Q: The target is a type II toxin-antitoxin system RelE/ParE family toxin from Ignavibacteria, and the binder is a nanobody. Both chains are numbered sequentially from their first residue.
Target sequence: MPFVVLIPKKVEKQIAALPVEVIERVLLLLGGLTNNPFPQNSKKLKNRNGYRLRIGEYRIIYEINENERSIIVLRVAHRKEVYKK
Starting nanobody: QVQLVESGGGLVQAGGSLRLSCAASGYTSSILAMGWFRQAPGKEREGVAAMNLRSGSTLYADSVKGRFTISRDKGKNTVYLQMDSLKPEDTATYYCAAFVLGGSSGSYLQWGQGTQVTVSS

Predicted complex (target, then binder):
């Protein structure tokens, strides 16, 4: 059963701030997580739960809930901003 | 809520063509992008093509570049996948997907039911 990708309202604003040419890449990458939450372009974060995907200069931070078979996008930001706060 | 309905799948010989359609209904003004994924038995679902519905920009998997074309009806939320020069390796269930803003719990990916494409040698 494929994973469900969830994007909270706080992150929705971060996605809306992305360059328009990035949005279709986000669709393909997030869609891919439904069957493989650990693609080769994903890395486990140091000293915290979660994983990171790269899209050019941008990063997507997400966590996986195996019990609910869900992937929760926690943050989408430029690489210089994504680890702050 | 957004609903997606695919059509156009079928059986075709290698070298042939098919055109898939995906009609979106519901809160369609909230769709940022639509695209196509495919999954063969025992394999992972993979991205095939996507279109940004605001800009018209498109993106293709390397395995289908030059053979597949994503397009849409102007003024409608229907996207198409024109598949030319089909190969047995293209055999899969093809799923339409939409990146939707503004659900009650946030944004989400909406999926269609899938349509089977079978390419015989």
């Amino acid at each position: 059963m494929p994973f469900v990708v969830l994007i909270p309202k706080k992150v929705e604003k971060q996605i809306a701030a992305l360059p328009v040419e990035v949005i279709e890449r986000v669709l393909l990458l997030l869609g891919g997580l439904t069957n493989n939450p650990f693609p080769q372009n994903s890395k486990k974060l140091k000293n915290r739960n979660g994983y990171r995907l790269r899209i050019g200069e941008y990063r997507i931070i997400y966590e996986i809930n195996e019990n609910e078979r869900s992937i929760i996008v926690l943050r989408v930001a430029h690489r210089k901003e994504v680890y702050k706060k | 809520q957004v609903q997606l309905v695919e059509s156009g799948g079928g059986l075709v010989q290698a070298g042939g063509s098919l055109r898939l359609s995906c009609a979106a209904s519901g809160y369609t003004s909230s769709i940022l992008a639509m695209g196509w994924f495919r999954q063969a038995p025992g394999k992972e679902r993979e991205g095939v093509a996507a279109m940004n519905l605001r800009s018209g920009s498109t993106l293709y998997a390397d395995s289908v570049k030059g053979r597949f074309t994503i397009s849409r009806d102007k003024g409608k939320n229907t996207v198409y996948l024109q598949m030319d020069s089909l190969k047995p390796e293209d055999t899969a269930t093809y799923y339409c997907a939409a990146f939707v803003l503004g659900g009650s719990s946030g944004s989400y990916l909406q999926w269609g039911q899938g349509t089977q494409v079978t390419v015989s040698s």
Where do the structures and the verdicts on binding come from?

A: Both are computed, not measured: a structure prediction model models each complex, and its scoring of the interface decides how an effect on binding is called.

Q: First variant: Asn52Ser/Leu101Ile/Gly103Arg, one change in CDR2 and two in CDR3. Keep or toss, binding-wise?

A: Toss; binding is predicted to worsen greatly. In the baseline, the side chain of Asn52 hydrogen-bonds to the backbone of the target's Val20, Leu101 packs against the target's Glu12, and Gly103 lies lightly against Lys9. The model doesn't settle on a reliable placement for the variant, so its new contacts can't be read, and the blame can't be divided among the three. The starting design remains the baseline.

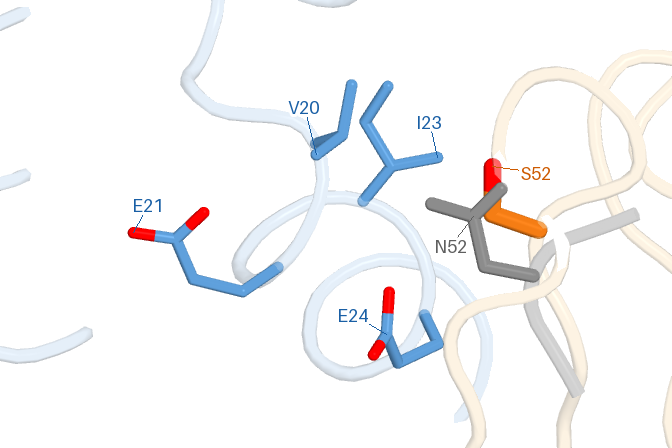
Close-up of Asn52Ser near the target's Val20, Glu21, Ile23 and Glu24, with the old side chain in gray, the new one in orange and the target's residues in blue. The close-ups each come from a single predicted structure, whose polar contacts are dashed; the description keeps to bonds found in a majority of the models.

Q: Does Gly102Arg, in CDR3, tend to improve or spoil binding to the target?

A: It tends to spoil it, by the model's prediction. The backbone of residue 102 hydrogen-bonds to the target's Glu12 both before and after, so the listed contacts don't explain the loss. A positive charge beside Glu12 looks attractive on paper, but the long side chain may simply be too bulky where glycine had none. Gly102 stays.

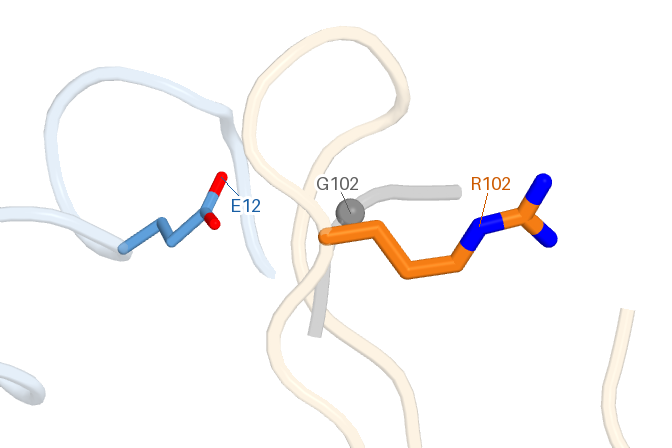
Close-up of Gly102Arg beside the target's Glu12.

Q: What is the best estimate for Ser107Ala, also in CDR3: does it strengthen, weaken or preserve binding?

A: It strengthens binding, by this computed estimate. Ser107 pairs backbone to backbone with the target's Ile7, packs against it, and hydrogen-bonds to Glu12. Ala107 keeps the pairing and the packing, and now packs on Glu12 in place of that hydrogen bond. A likely reason is that a small nonpolar side chain suits Ile7 better than a hydroxyl does. Ala107 joins the baseline.

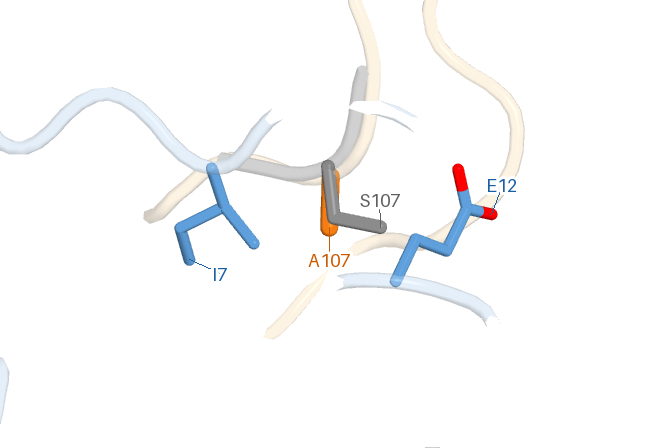
Close-up of Ser107Ala with the target's Ile7 and Glu12.

Q: Leu109Ile, near the end of CDR3: keep or toss?

A: Either; predicted binding is about unchanged. Leu109 packs against the target's Val5 and Leu30, while Ile109 holds on to Leu30 only. Ala50, in CDR2, also loses its packing on Glu24. The two side chains are equally nonpolar and similar in size, which may be why so little changes. The baseline keeps Leu109.

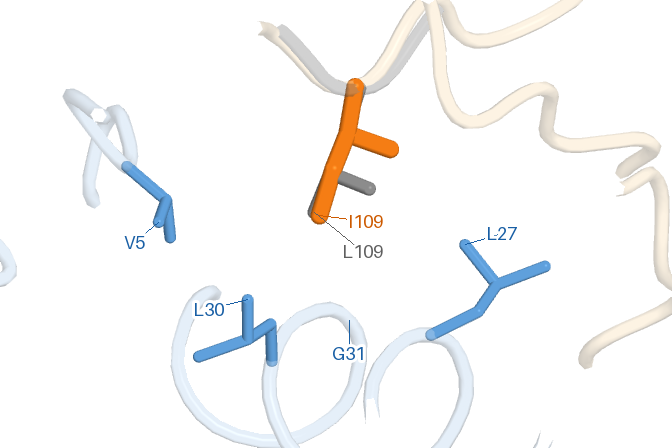
Close-up of Leu109Ile with the target's Val5, Leu27, Leu30 and Gly31.

Q: Would Ala33Val/Ser104Gln/Gly106Arg, one change in CDR1 and two in CDR3, tend to improve or spoil binding?

A: It tends to spoil it, and the predicted loss is large. Val33 packs on the target's Glu24 as well as Leu27, which Ala33 already met. Gln104 loses the light touch Ser104 had on Lys9. Arg106 packs on Leu6 and Ile7, where Gly106 only brushed Ile7, Pro8, Lys9 and Glu12. More packing clearly doesn't rescue the variant, and the three effects can't be separated. None is carried forward.

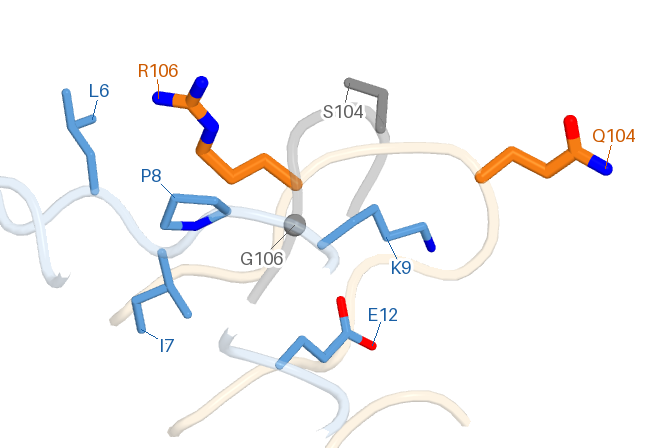
Close-up of Gly106Arg and Ser104Gln around the target's Leu6, Ile7, Pro8, Lys9 and Glu12.

Q: Next, Gly102Arg/Ser105Gly/Ala107Asn, all in CDR3. Does it strengthen, weaken or preserve binding?

A: It weakens binding greatly, by this computed estimate. Ala107's backbone pairing with the target's Ile7 disappears, and Asn107 packs on Val4 instead. Arg102 only grazes Glu12, without the backbone hydrogen bond, and Gly105 shifts its light contacts to Leu6 and Ile7. Tyr108 now packs on Ile7 and its side chain hydrogen-bonds to that residue's backbone, while Phe99 packs on Ile23. The loop seems to have settled differently. Gly102Arg is already predicted to hurt alone; the shares of the other two are unknown. The baseline stands.

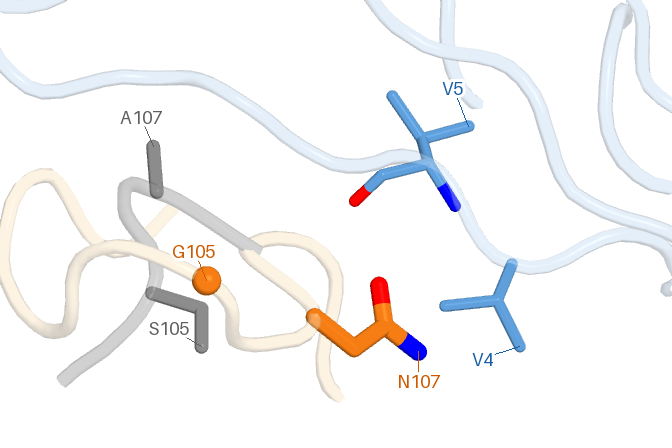
Close-up of Ala107Asn and Ser105Gly near the target's Val4 and Val5, with the old binder laid onto the new pose.

Q: Met34Val/Leu101Phe/Leu109Ile combines a CDR1 change with two in CDR3. Keep or toss?

A: Keep; binding is predicted to improve. Phe101 packs on the target's Ile15 as well as Glu12, where Leu101 had only Glu12. Its larger aromatic surface may help. Ile109 again keeps Leu30 and gives up Val5, and Val34 drops a faint touch on Leu27. Leu109Ile makes little predicted difference alone, but the gain still can't be assigned to one substitution. All three enter the baseline.

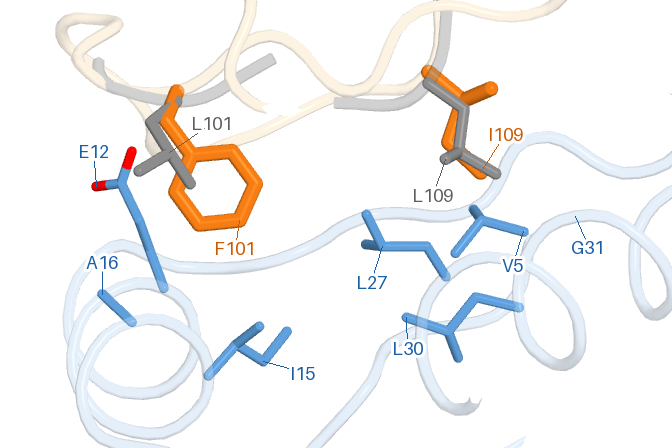
Close-up of Leu109Ile and Leu101Phe with the target's Val5, Glu12, Ile15, Ala16, Leu27, Leu30 and Gly31.

Q: Does Ala33Gly/Ser104Ile/Ile109Tyr tend to improve or spoil binding?

A: It tends to spoil it, with a large predicted loss. Yet Tyr109 gains contacts: its side chain hydrogen-bonds to the backbone of the target's Leu27 and Gly31, and it packs on both and on Leu30. Gly33 still brushes Leu27, and Ile104 still brushes Lys9. The contacts don't explain the result, and the substitutions aren't separated. The baseline is unchanged.

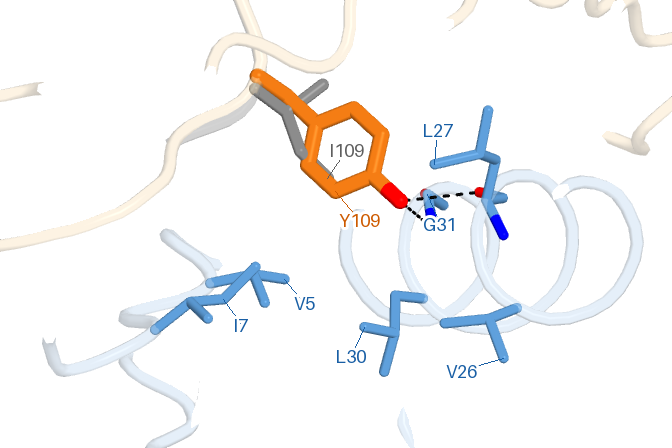
Close-up of Ile109Tyr with the target's Val5, Ile7, Val26, Leu27, Leu30 and Gly31.

Q: And Ser104Tyr alone, in CDR3: stronger, weaker or preserved binding?

A: Preserved, by this computed estimate. Ser104 only skims the target's Lys9, whereas Tyr104 makes a hydrogen bond to it through its backbone. Meanwhile Ser55, in CDR2, loses its packing on Val20. The gain and the loss may roughly cancel. Ser104 stays in the baseline.

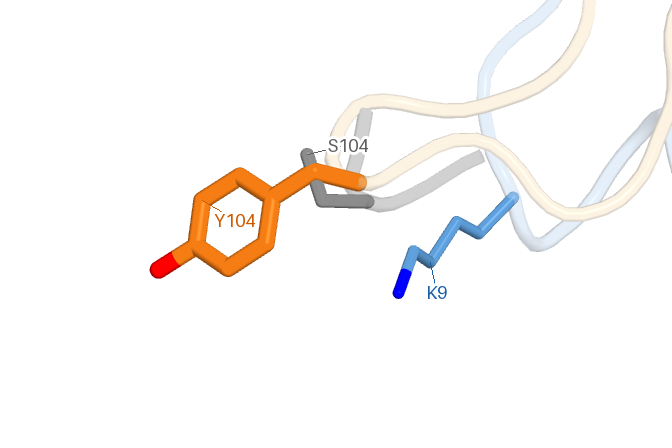
Close-up of Ser104Tyr beside the target's Lys9.

Q: Gly102Glu puts a negative charge at a position already tried with arginine. Keep or toss?

A: Toss; binding is predicted to worsen greatly. The backbone hydrogen bond from Gly102 to the target's Glu12 is lost, leaving only a light touch. Two negative charges side by side probably repel each other. Charge can't be the whole story, though, since the positively charged arginine is also predicted to hurt here. Gly102 stays.

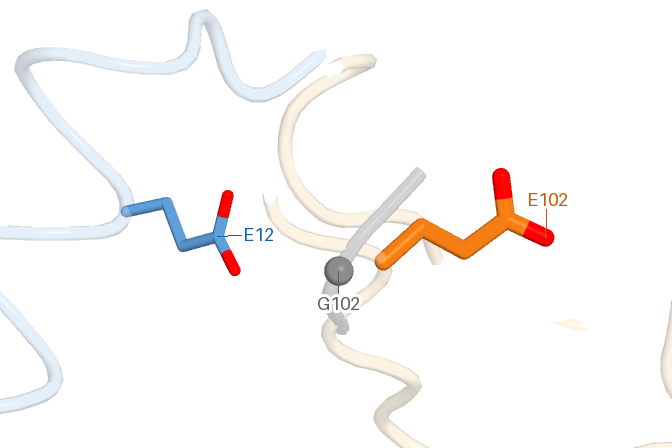
Close-up of Gly102Glu beside the target's Glu12.

Q: Does Leu32Tyr, in CDR1, tend to improve or spoil binding?

A: It tends to improve it, according to the prediction. Leu32 lightly touches the target's Ile23; Tyr32 reaches Ala16 and Leu27 too, still lightly. Its broad aromatic ring plausibly suits this nonpolar patch. Elsewhere, Asn52 gains a hydrogen bond to Glu24 and the backbone of Ala107 gains one to Glu12. In exchange, packing is lost from Ser55 on Val20, Leu59 on Leu28 and Phe101 on Ile15. Tyr32 joins the baseline.

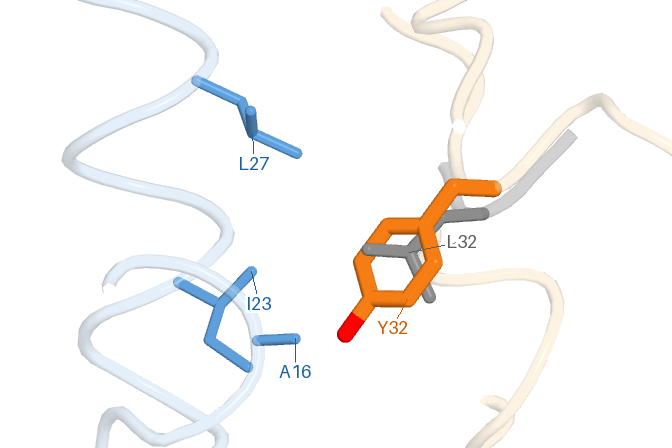
Close-up of Leu32Tyr with the target's Ala16, Ile23 and Leu27.

Q: What about Ser55Tyr/Ser104Asp/Tyr108Trp, one change in CDR2 and two in CDR3: stronger, weaker or preserved?

A: Preserved, by this computed estimate. Tyr55 packs on the target's Val20, which Ser55 merely grazes along with Glu24. Asp104 keeps the backbone hydrogen bond that Ser104 makes to Lys9, and residue 108 has no steady target contact in either form. One added packing contact doesn't shift the prediction, though opposing effects could be hidden in the group. The baseline stays as it is.

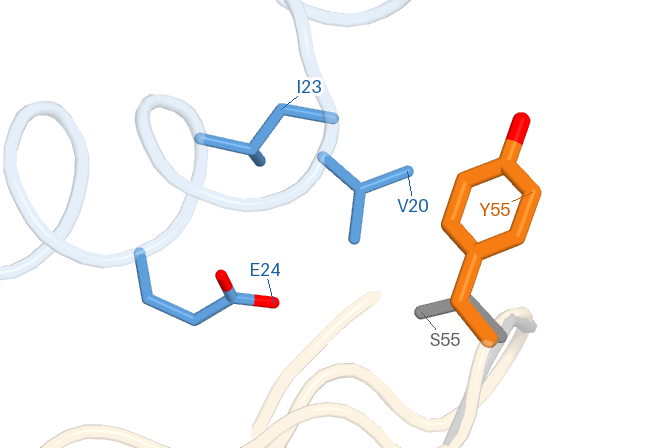
Close-up of Ser55Tyr with the target's Val20, Ile23 and Glu24.

Q: Leu59Trp, at the edge of CDR2: keep or toss?

A: Either; predicted binding is about the same. Leu59 packs on the target's Glu24 and Arg25, while Trp59 packs on Arg25 and Leu28. Phe101 gains packing on Leu27, but Ser57 loses its hydrogen bond to Glu24. The larger ring seems to trade contacts rather than add to them. Leu59 stays.

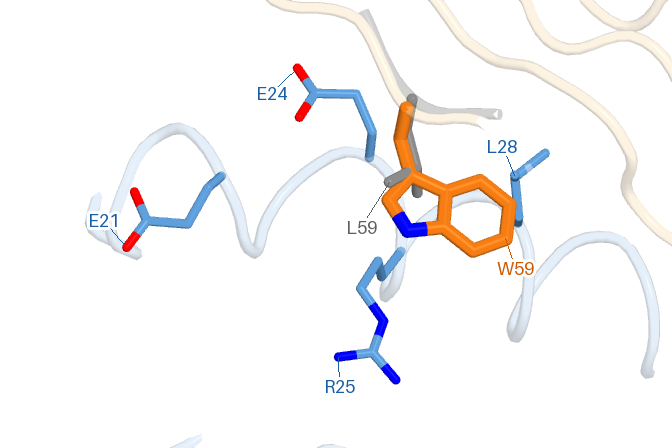
Close-up of Leu59Trp with the target's Glu21, Glu24, Arg25 and Leu28.

Q: Gly106Ser adds just a small side chain in CDR3. Does it tend to improve or spoil binding?

A: It tends to spoil it, with a large predicted loss. Ser106 brushes the same target residues as Gly106: Ile7, Pro8, Lys9 and Glu12. The damage shows elsewhere, in lost hydrogen bonds from Asn52 to Glu24 and from the backbones of Ser104 and Ala107 to Lys9 and Glu12. New packing by Leu59 on Leu28, and by Phe99 on Ile7 and Ile15, doesn't compensate. Even a small side chain may be too much here. Gly106 stays.

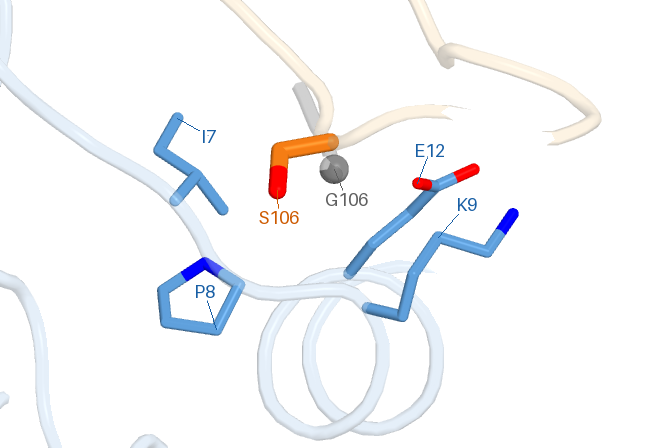
Close-up of Gly106Ser with the target's Ile7, Pro8, Lys9 and Glu12.

Q: Asn52His/Phe99Ala/Phe101Trp changes CDR2 once and CDR3 twice. Stronger, weaker or preserved binding?

A: Much weaker, by this computed estimate. His52 packs on the target's Val20, Ile23 and Glu24 and hydrogen-bonds to Glu24 through its backbone, and Trp101 adds Ala16 to Glu12. But Ala99 only touches Leu27, where Phe99 packed, probably because so much nonpolar surface is gone. The backbone hydrogen bonds from Gly102 to Glu12 and from Ser104 to Lys9 also vanish. New contacts from Thr58 to Glu24 and Ile109 to Leu27 don't make up for this. No single substitution can be blamed, and the baseline holds.

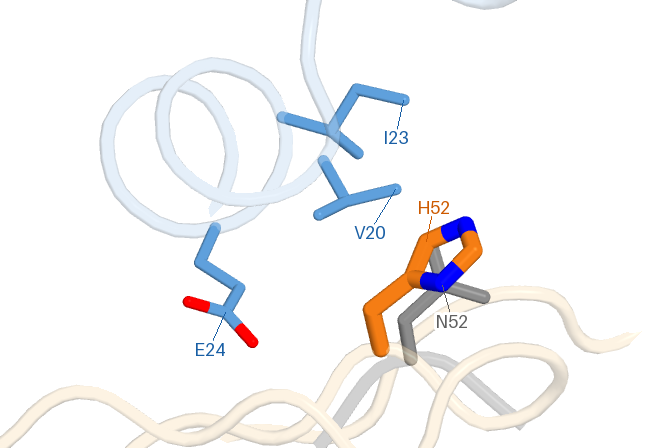
Close-up of Asn52His with the target's Val20, Ile23 and Glu24.

Q: Last, Gly35Ile, at the end of CDR1. Keep or toss?

A: Either; binding is predicted to be about unchanged. Ile35 packs on the target's Leu27 and Leu28, where Gly35 only touches Leu28. Leu59 gains Leu28 as Ala50 loses it, and the backbone hydrogen bond to Lys9 passes from Ser104 to Gly103. The added nonpolar contact seems to be offset by these shifts. Gly35 stays.

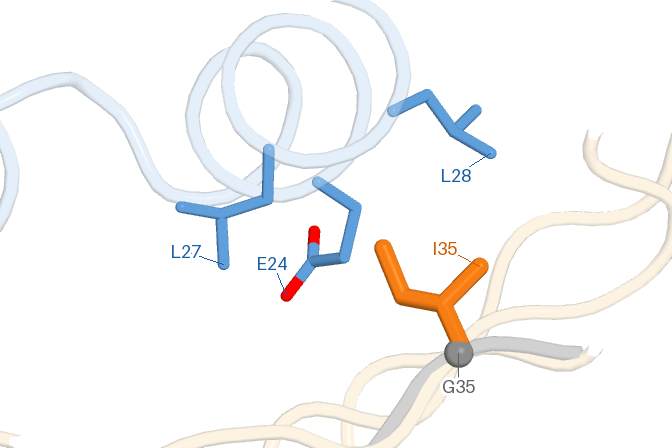
Close-up of Gly35Ile with the target's Glu24, Leu27 and Leu28.

Q: Which design is the overall best, then?

A: The baseline that carries Leu32Tyr, Met34Val, Leu101Phe, Ser107Ala and Leu109Ile. It is predicted to bind far better than the start.
Final nanobody: QVQLVESGGGLVQAGGSLRLSCAASGYTSSIYAVGWFRQAPGKEREGVAAMNLRSGSTLYADSVKGRFTISRDKGKNTVYLQMDSLKPEDTATYYCAAFVFGGSSGAYIQWGQGTQVTVSS

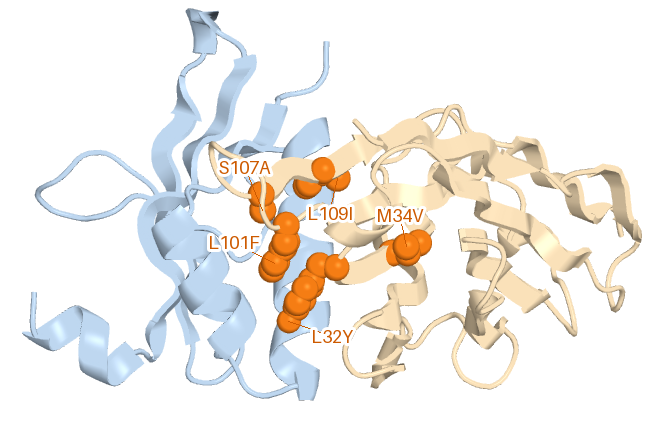
The whole final complex, with the target in pale blue, the binder in pale orange and the side chains that differ from the start as orange spheres.

Q: What does this target want from a binder?

A: The predictions favor a CDR3 that pairs with the edge of the toxin at Ile7. Residue 107 carries that pairing and does best as a small nonpolar alanine. Glycine is favored at 102 and 106: each side chain tried alone there is predicted to hurt, whatever its charge at 102 and however small at 106.

Around the target's helices, nonpolar and aromatic side chains fit. Tyrosine is favored at 32. Phenylalanine at 101 arrives in an improved group, so its own share is uncertain, and Phe99 is worth keeping, though its loss is tested only alongside other changes. Leucine and isoleucine serve about equally at 109.

In CDR2, Asn52 and Ser57 offer hydrogen bonds to Glu24, while Ala50 and Leu59 pack nearby. Replacements for Asn52 appear only in failing groups, so caution there is sensible but unproven. In the framework, Phe37, Glu44, Arg45 and Trp111 line the target's Leu28 to Asn36 stretch and are never varied, so keeping them is the safe choice.

Positions 35, 59 and 104 tolerate the larger side chains tried there alone, without predicted benefit. Above all, avoid judging a substitution by added contacts: several variants gain packing or hydrogen bonds and are still predicted to bind much worse.